# Side-chain swaps in a minibinder against a carboxypeptidase regulatory-like domain

The target is a carboxypeptidase regulatory-like domain-containing protein from Planctomycetia.

Target sequence: MTLVGVRDKVGLGPILLVALLLGCSGDTGPQRYRVSGTVTHQGTPVPIGTIQFTPDASQGNSGPPAFSDIKDGKYDTDVTGKGFIGGPHIVAVDAFSGQNIDPDLLPSGKPLLLGYQKAFDLPKNQDVTLDLELTAK

Starting minibinder: SEEEKERLAERLKKVLMANLDLTPEIRDKFIEIMVEYYMMVKNGEEPPPKPAEYLVEEEGPPGLSDEEKRQMILLLEILFPNLAKMAQ

Modelled complex:
Amino acid sequence: MTLVGVRDKVGLGPILLVALLLGCSGDTGPQRYRVSGTVTHQGTPVPIGTIQFTPDASQGNSGPPAFSDIKDGKYDTDVTGKGFIGGPHIVAVDAFSGQNIDPDLLPSGKPLLLGYQKAFDLPKNQDVTLDLELTAK
Amino acid sequence: SEEEKERLAERLKKVLMANLDLTPEIRDKFIEIMVEYYMMVKNGEEPPPKPAEYLVEEEGPPGLSDEEKRQMILLLEILFPNLAKMAQ
Repeated sequence: MTLVGVRDKVGLGPILLVALLLGCSGDTGPQRYRVSGTVTHQGTPVPIGTIQFTPDASQGNSGPPAFSDIKDGKYDTDVTGKGFIGGPHIVAVDAFSGQNIDPDLLPSGKPLLLGYQKAFDLPKNQDVTLDLELTAK
Repeated sequence: SEEEKERLAERLKKVLMANLDLTPEIRDKFIEIMVEYYMMVKNGEEPPPKPAEYLVEEEGPPGLSDEEKRQMILLLEILFPNLAKMAQ
């Protein structure tokens, strides 16, 4: 079937395919960079958790958050998340024991520390390693 | 059903014993209230608000520090929504 046939009978099908392909090339968001590192609580690797990097609006920054899962005290936004764009951020961590799990009631185990936050100034235009020691509250 | 409630109660007992230091009397009261909450959600009834805070403040161990209460509430604030999810 030629391009002429497309206009005659099934113009939506091929046009939709071309539009979808062009839509994929239309992602013009800023470059994201990888952040990775370790997370400890009271000197011990955090077994399970989440880490999120939110641009700090109070410092004039904006944009999408970066995030990753934490597993065995390690995180990497390229493995289980999305990278950062740079500038001032608020880092937020939720940490769990990974012990005495019940699949439905307590899937990550007892919380160790929830709602940890700290300000960091992330570099522009490069990947970074950032290690965190969560302070007990 | 009564069989369902007993299975849930036993499952909650294991979770509470593994994660909290409660006397058997207080633990059993926690379980009773948590099973009741589950049954209310399952039956389409509106459960009471802030069940974790209620449990710790009104039925929890006497003499807890503010930090101990906060830690217990944090755990229960995970458990209650998961109970509701299981009921649906």

All structures and effects on binding described here are computational predictions, not measurements.

## Helices 1 and 4 and the target loop

The first variant carries V15A in binder helix 1, and predicted binding is essentially unchanged. Val15 rests against target Asp102, whereas the smaller alanine only grazes that region. The binder shifts, losing some helix 1 contacts, while its Arg70 and Gln71 gain hydrogen bonds to the target backbone at Gly115 and Leu114. These changes may offset each other, and the starting design remains the current lead.

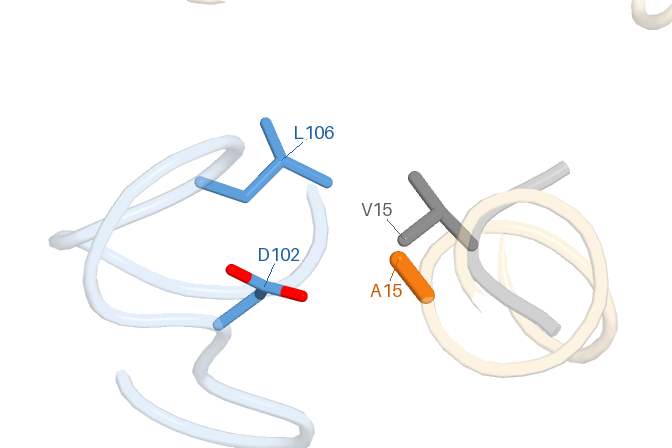
V15A beside target Asp102 and Leu106, with the old binder superposed on the new pose, the old side chain in gray, the new in orange and target residues in blue. The close-ups each come from a single predicted structure, whose polar contacts are dashed; the text follows the consensus of the predictions, so the two can differ.

Combining L12R and N19K in helix 1 with L74Y in helix 4 is predicted to weaken binding greatly. In the current lead, Leu12 lies against target Leu105, Asn19 makes a backbone hydrogen bond to target Lys110, and Leu74 skims target Pro111 and Leu114. The variant cannot be placed reliably on the target, so its contacts offer no explanation.

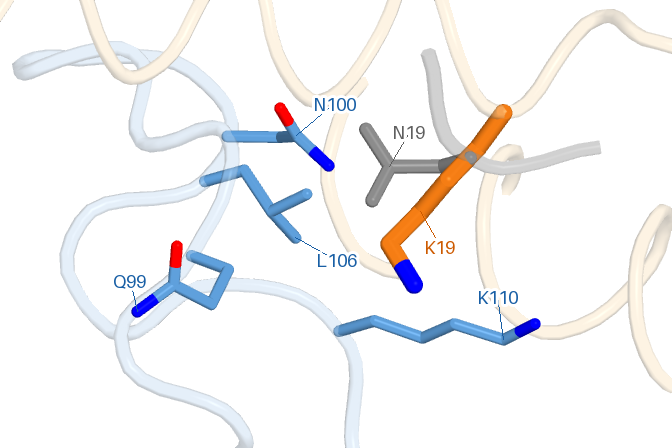
N19K, with the variant overlaid on the earlier pose near target Gln99, Asn100, Leu106 and Lys110.

The helix 4 swaps R70E and I78M together leave predicted binding about the same. Glutamate gives up the marginal contact of Arg70 with target Lys137. Methionine keeps the packing of Ile78 against target Leu106 and Pro111 and also reaches Phe96, suggesting that this nonpolar patch accepts more than one side-chain shape. Neither swap is kept.

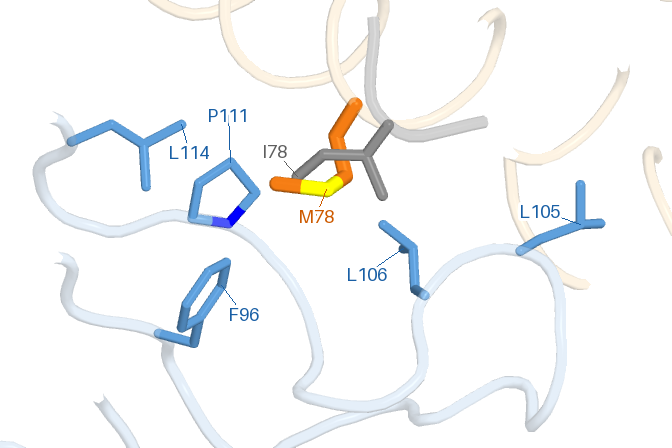
I78M among target Phe96, Leu105, Leu106, Pro111 and Leu114.

For N82F with L83F, further along helix 4, the predicted effect is strongly negative. Binder Asn82 hydrogen-bonds to the backbone of target Asp104 and Leu105, and binder Leu83 touches Leu105. Phenylalanine cannot supply asparagine's side-chain hydrogen bonds, a plausible cost, but the variant has no dependable pose in which to separate the two swaps.

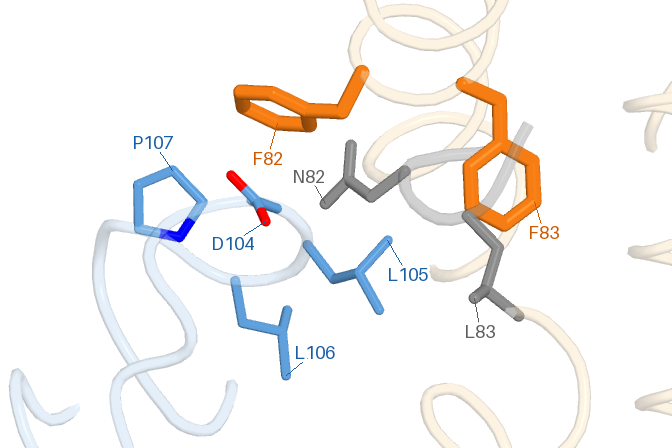
N82F and L83F beside the target segment from Asp104 to Pro107.

A variant with R11H, L79W and L83F is predicted to bind far worse. Arg11, in helix 1, forms salt bridges with target Asp102 and Asp104; in helix 4, Leu79 meets target Leu105 and Leu106, and Leu83 meets Leu105. Histidine is shorter than arginine and mostly neutral, and two aromatic side chains could crowd the loop. With no reliable pose, both explanations remain conjecture.

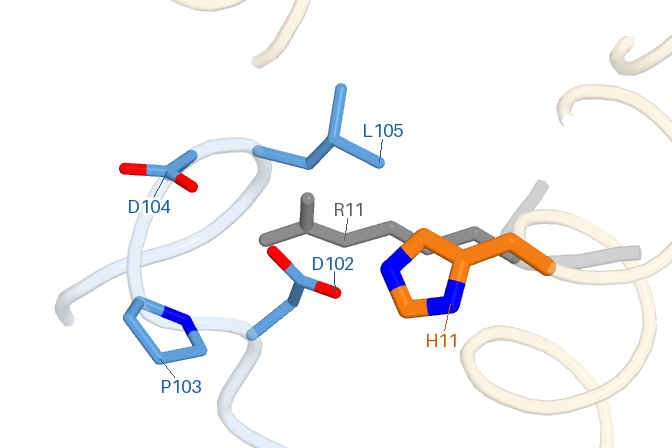
R11H, with the variant overlaid on the earlier pose beside target Asp102, Pro103, Asp104 and Leu105.

E67D, in helix 4, has no appreciable effect on predicted binding and is not retained. Glu67 only brushes target Lys137, and the shorter aspartate has no lasting target contact. Although binder Leu74 gains packing against target Pro111, position 67 itself appears peripheral.

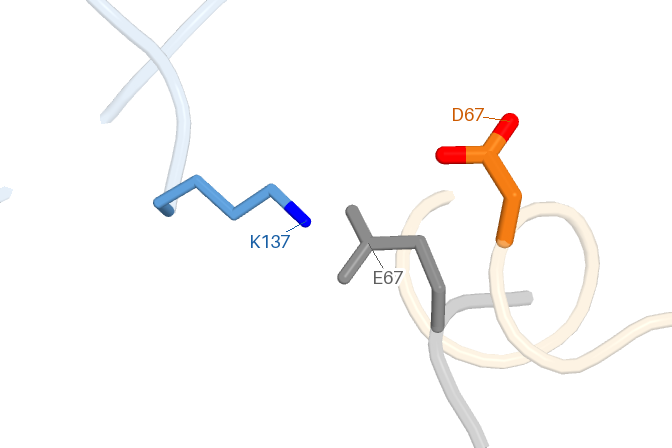
E67D near target Lys137.

## Around target Asp102, Asp104 and Leu105

With L83F alone, predicted binding is reduced. Both leucine and phenylalanine contact target Leu105, and the binder even gains packing from Asn19 to target Lys110 and from Leu74 to target Pro111. The contacts therefore do not explain the loss, though a rigid ring may fit this site less comfortably than leucine.

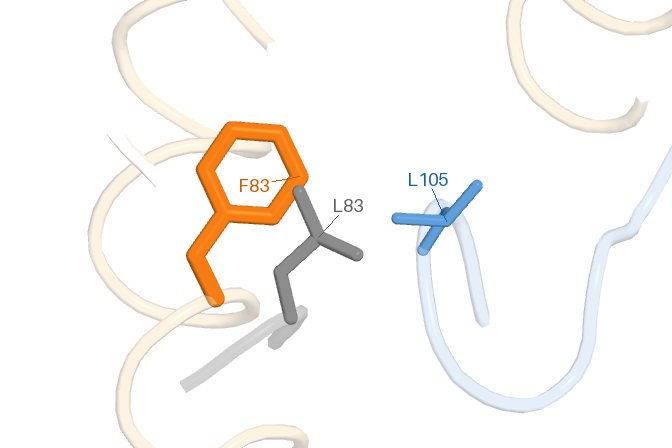
L83F next to target Leu105.

The single swap L12K is predicted to destabilize the complex severely. Lysine still touches target Leu105, as Leu12 does, and adds salt bridges to target Asp102 and Asp104. However, the pose shifts and binder Arg11 loses its bridges to those same aspartates. The new charge seems to compete with its neighbour while making a hydrophobic contact more polar, so a new salt bridge need not be a net gain.

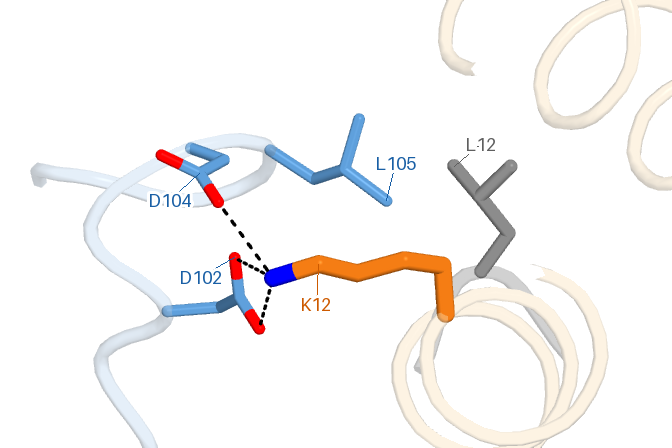
L12K near target Asp102, Asp104 and Leu105, with the old binder superposed on the new pose.

Predicted binding is about level when V15E is paired with N19L. Glu15 brings a negative charge close to target Asp102, where valine offers simple packing, and Leu19 trades the backbone hydrogen bond to target Lys110 for contact with Asn100. Some packing is lost elsewhere, but binder Arg70 gains a hydrogen bond to the target Gly115 backbone and binder Leu75 reaches target Leu114, perhaps compensating. The starting design stays the current lead.

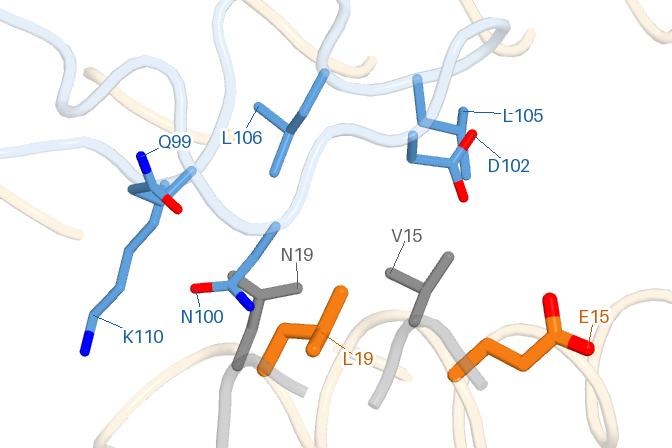
N19L and V15E with nearby target residues including Asn100, Asp102 and Lys110.

## Along target Phe96, Leu106 and Pro111

N19G together with I78M is predicted to strengthen binding, and this variant becomes the current lead. Gly19 gives up the hydrogen bond to target Lys110, while Met78 contacts target Phe96 in place of Leu106 and Pro111. Binder Ala18 moves from target Asn100 to Ile101, and binder Arg70 and Gln71 gain hydrogen bonds to the target backbone at Gly115 and Leu114. The benefit may lie in this overall rearrangement, and neither swap can be credited alone.

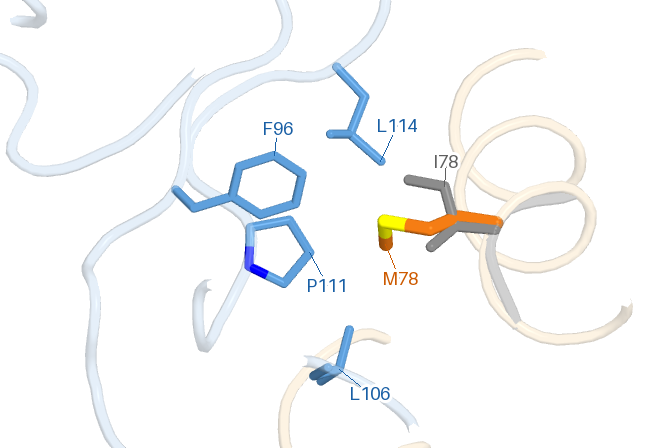
I78M among target Phe96, Leu106, Pro111 and Leu114, with the old binder superposed on the new pose.

Adding P81A in helix 4 improves predicted binding, and the swap is carried forward. Neither proline nor alanine holds a contact with the target, so the effect is presumably indirect. Proline lacks the backbone amide hydrogen used in helical bonding, and alanine may let the helix adopt a more suitable geometry. Consistent with this, the adjacent binder Asn82 gains a hydrogen bond to the target Asp104 backbone, although binder Leu79 loses contact with target Leu106.

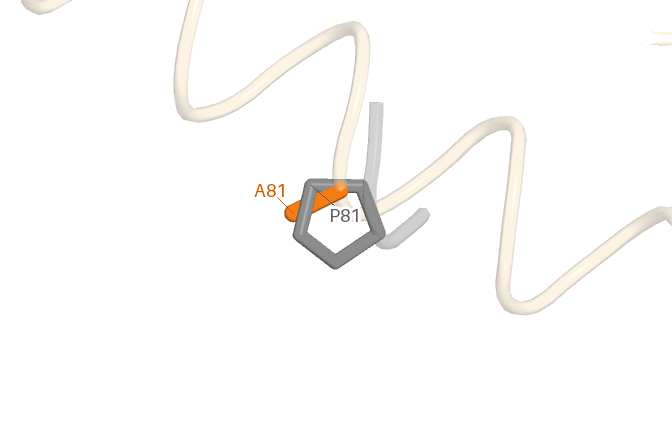
P81A in the binder, with no target residue close enough to be drawn.

The pair L75Y and L79N has a negative predicted effect. Tyr75 extends the contact of Leu75 with target Pro111 to Leu106 and Leu114, but Asn79 scarcely reaches target Leu105, against which Leu79 packs. Binder Asn82 also loses its hydrogen bond to target Asp104. A polar amide facing a leucine may cost more than the tyrosine adds, though the swaps are not tested separately.

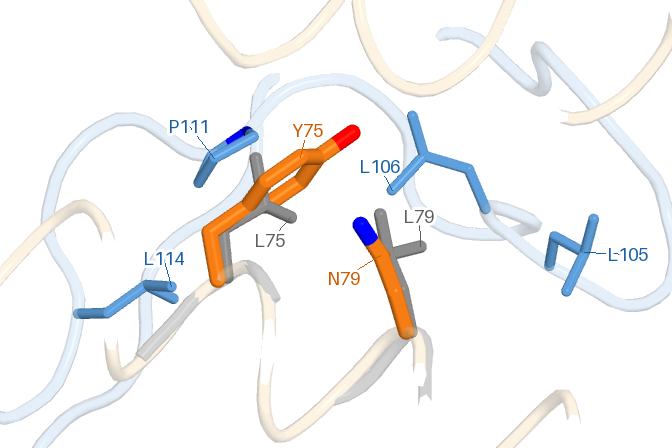
L75Y and L79N facing target Leu105, Leu106, Pro111 and Leu114.

A variant combining V15T with the reversions G19N and M78I is predicted to bind better and becomes the current lead. Of valine's contacts with target Asp102, Leu105 and Leu106, Thr15 keeps only the last. Asn19 packs against target Leu106 and Lys110, where glycine offers almost nothing, and Ile78 keeps target Phe96 while adding Leu114. Binder Ala18 gains a backbone hydrogen bond to target Asn100, and binder Leu75 regains target Leu106. Fuller enclosure of Leu106 may underlie the gain, which belongs to the combination.

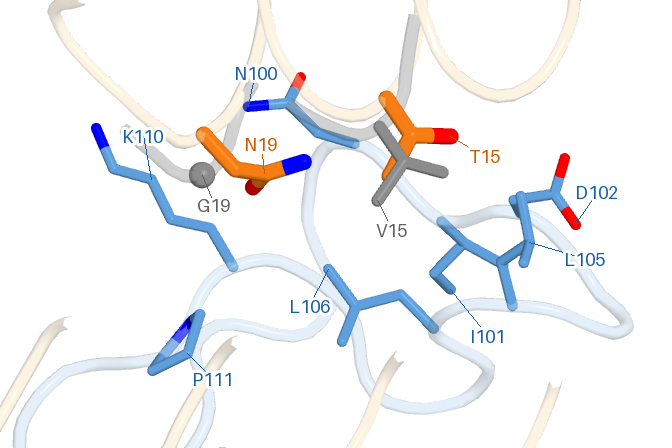
V15T and G19N along the target loop, including Asn100, Asp102, Leu106 and Lys110.

## From the target strands to the acidic loop

L74H with I78G sharply reduces predicted binding. His74 preserves the contact of Leu74 with target Leu114 and adds a hydrogen bond to target Asp94. Gly78, however, has no side chain to replace isoleucine against target Phe96 and Leu114, and binder Leu75 loses target Leu106. The vacated hydrophobic space and glycine's low helix propensity are likely causes, although histidine may contribute.

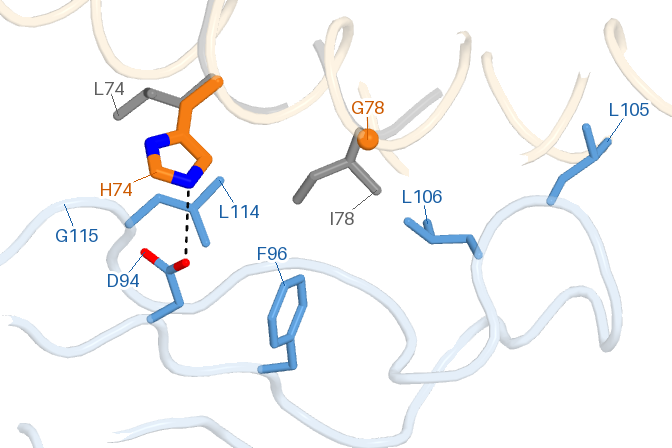
L74H and I78G with surrounding target residues including Asp94, Phe96 and Leu114.

Together, R11N, R70T and M86H are predicted to weaken binding. Asn11 cannot form arginine's salt bridges with target Asp102 and Asp104, and Thr70 loses the hydrogen bond to the target Gly115 backbone. His86 stays against target Asp104 and bonds to its backbone, but gives up methionine's contact with Leu105. This new bond, and another from binder Thr15 to target Asp102, apparently fail to repay the losses.

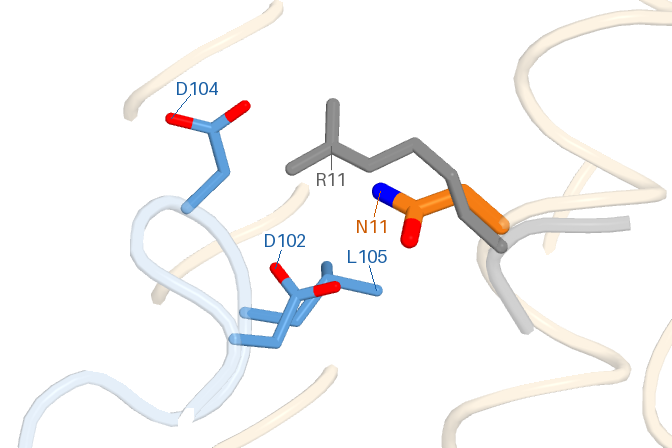
R11N beside target Asp102, Asp104 and Leu105.

The helix 4 combination of R70E, L74K and L75F is predicted to destabilize the complex. Glu70 loses arginine's hold on target Gly115. Lys74 keeps leucine's contact with target Leu114 and adds Gly115, while Phe75 meets target Leu106 and Pro111 as Leu75 does. The lost hydrogen bond is a possible cause: the earlier, neutral variant containing R70E comes from a design that lacks this bond.

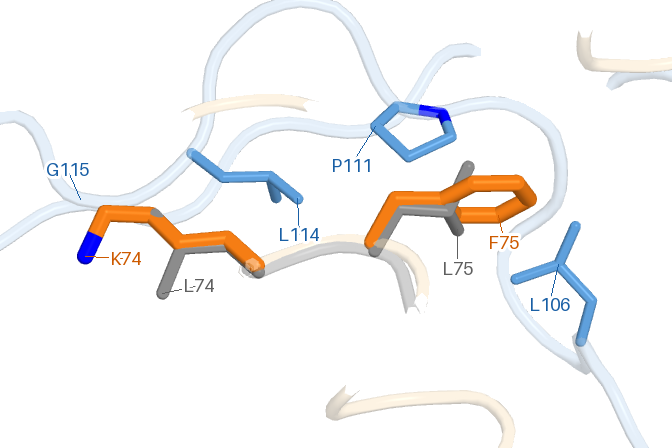
L75F and L74K opposite target Leu106, Pro111, Leu114 and Gly115.

On its own, I78S has a large negative predicted effect. The small, polar serine touches target Pro111 but abandons isoleucine's packing against Phe96 and Leu114. Binder Arg70 and Gln71 also lose their hydrogen bonds to the target strand. A substantial hydrophobic side chain at position 78 thus appears to seat this stretch of helix 4, which fits the variants containing methionine and glycine as well.

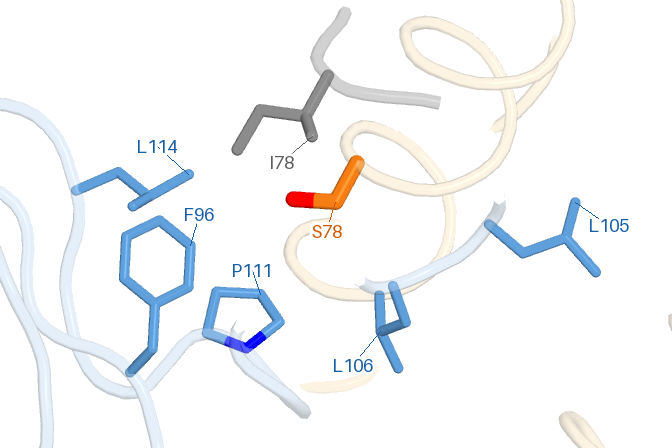
I78S among target Phe96, Leu105, Leu106, Pro111 and Leu114.

With L79W and N82D, the binder is predicted to bind much worse. Trp79 retains leucine's contacts with target Leu105 and Leu106 and adds a hydrogen bond to the Leu105 backbone. Asp82 still touches Leu105 but loses asparagine's bonds to the target backbone at Asp104 and Leu105. Aspartate lacks the amide donor and brings negative charge to an acidic loop, which could explain the result, though tryptophan's bulk cannot be excluded.

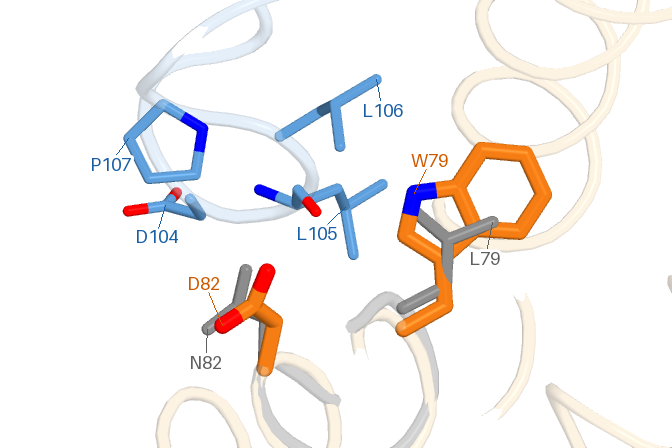
N82D and L79W beside target Asp104 to Pro107, with the old binder superposed on the new pose.

## The interface as a whole

The best design is the variant produced by V15T, G19N and M78I. It differs from the starting sequence only by V15T and P81A, yet is predicted to bind far better, with a confidently modelled interface.

Final sequence: SEEEKERLAERLKKTLMANLDLTPEIRDKFIEIMVEYYMMVKNGEEPPPKPAEYLVEEEGPPGLSDEEKRQMILLLEILFANLAKMAQ

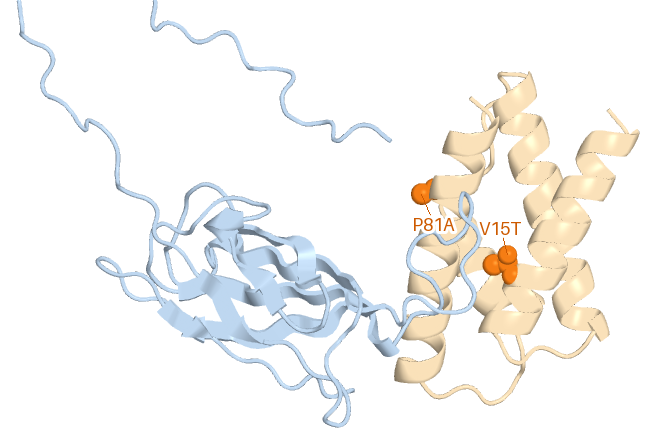
The final complex, with the target in pale blue, the binder in pale orange and side chains that differ from the start as orange spheres.

The predictions favor a binder that covers the target's nonpolar loop and strand residues with aliphatic side chains. Binder Leu12, Leu79, Leu83 and Met86 surround target Leu105, binder Leu75 spans target Leu106 and Pro111, and binder Ile78 lies against target Phe96 and Leu114. Single swaps most directly support leucine at positions 12 and 83 and a sizeable hydrophobic residue at 78.

Around this core, the predictions favor binder Arg11 facing target Asp102 and Asp104, the amide of binder Asn82 bonding to the loop backbone, and binder Arg70 and Gln71 bonding to the strand. These preferences rest on contacts and combined swaps, so they are less certain. Binder positions 15 and 19 are more permissive, with threonine and asparagine in the best combination, and alanine is preferred to proline at 81.

The binder changes to avoid, on these predictions, are a positive charge at 12, a small or polar residue at 78 and phenylalanine at 83. Every variant that replaces binder Arg11, Leu79 or Asn82 is also predicted to bind worse, even when it forms new hydrogen bonds.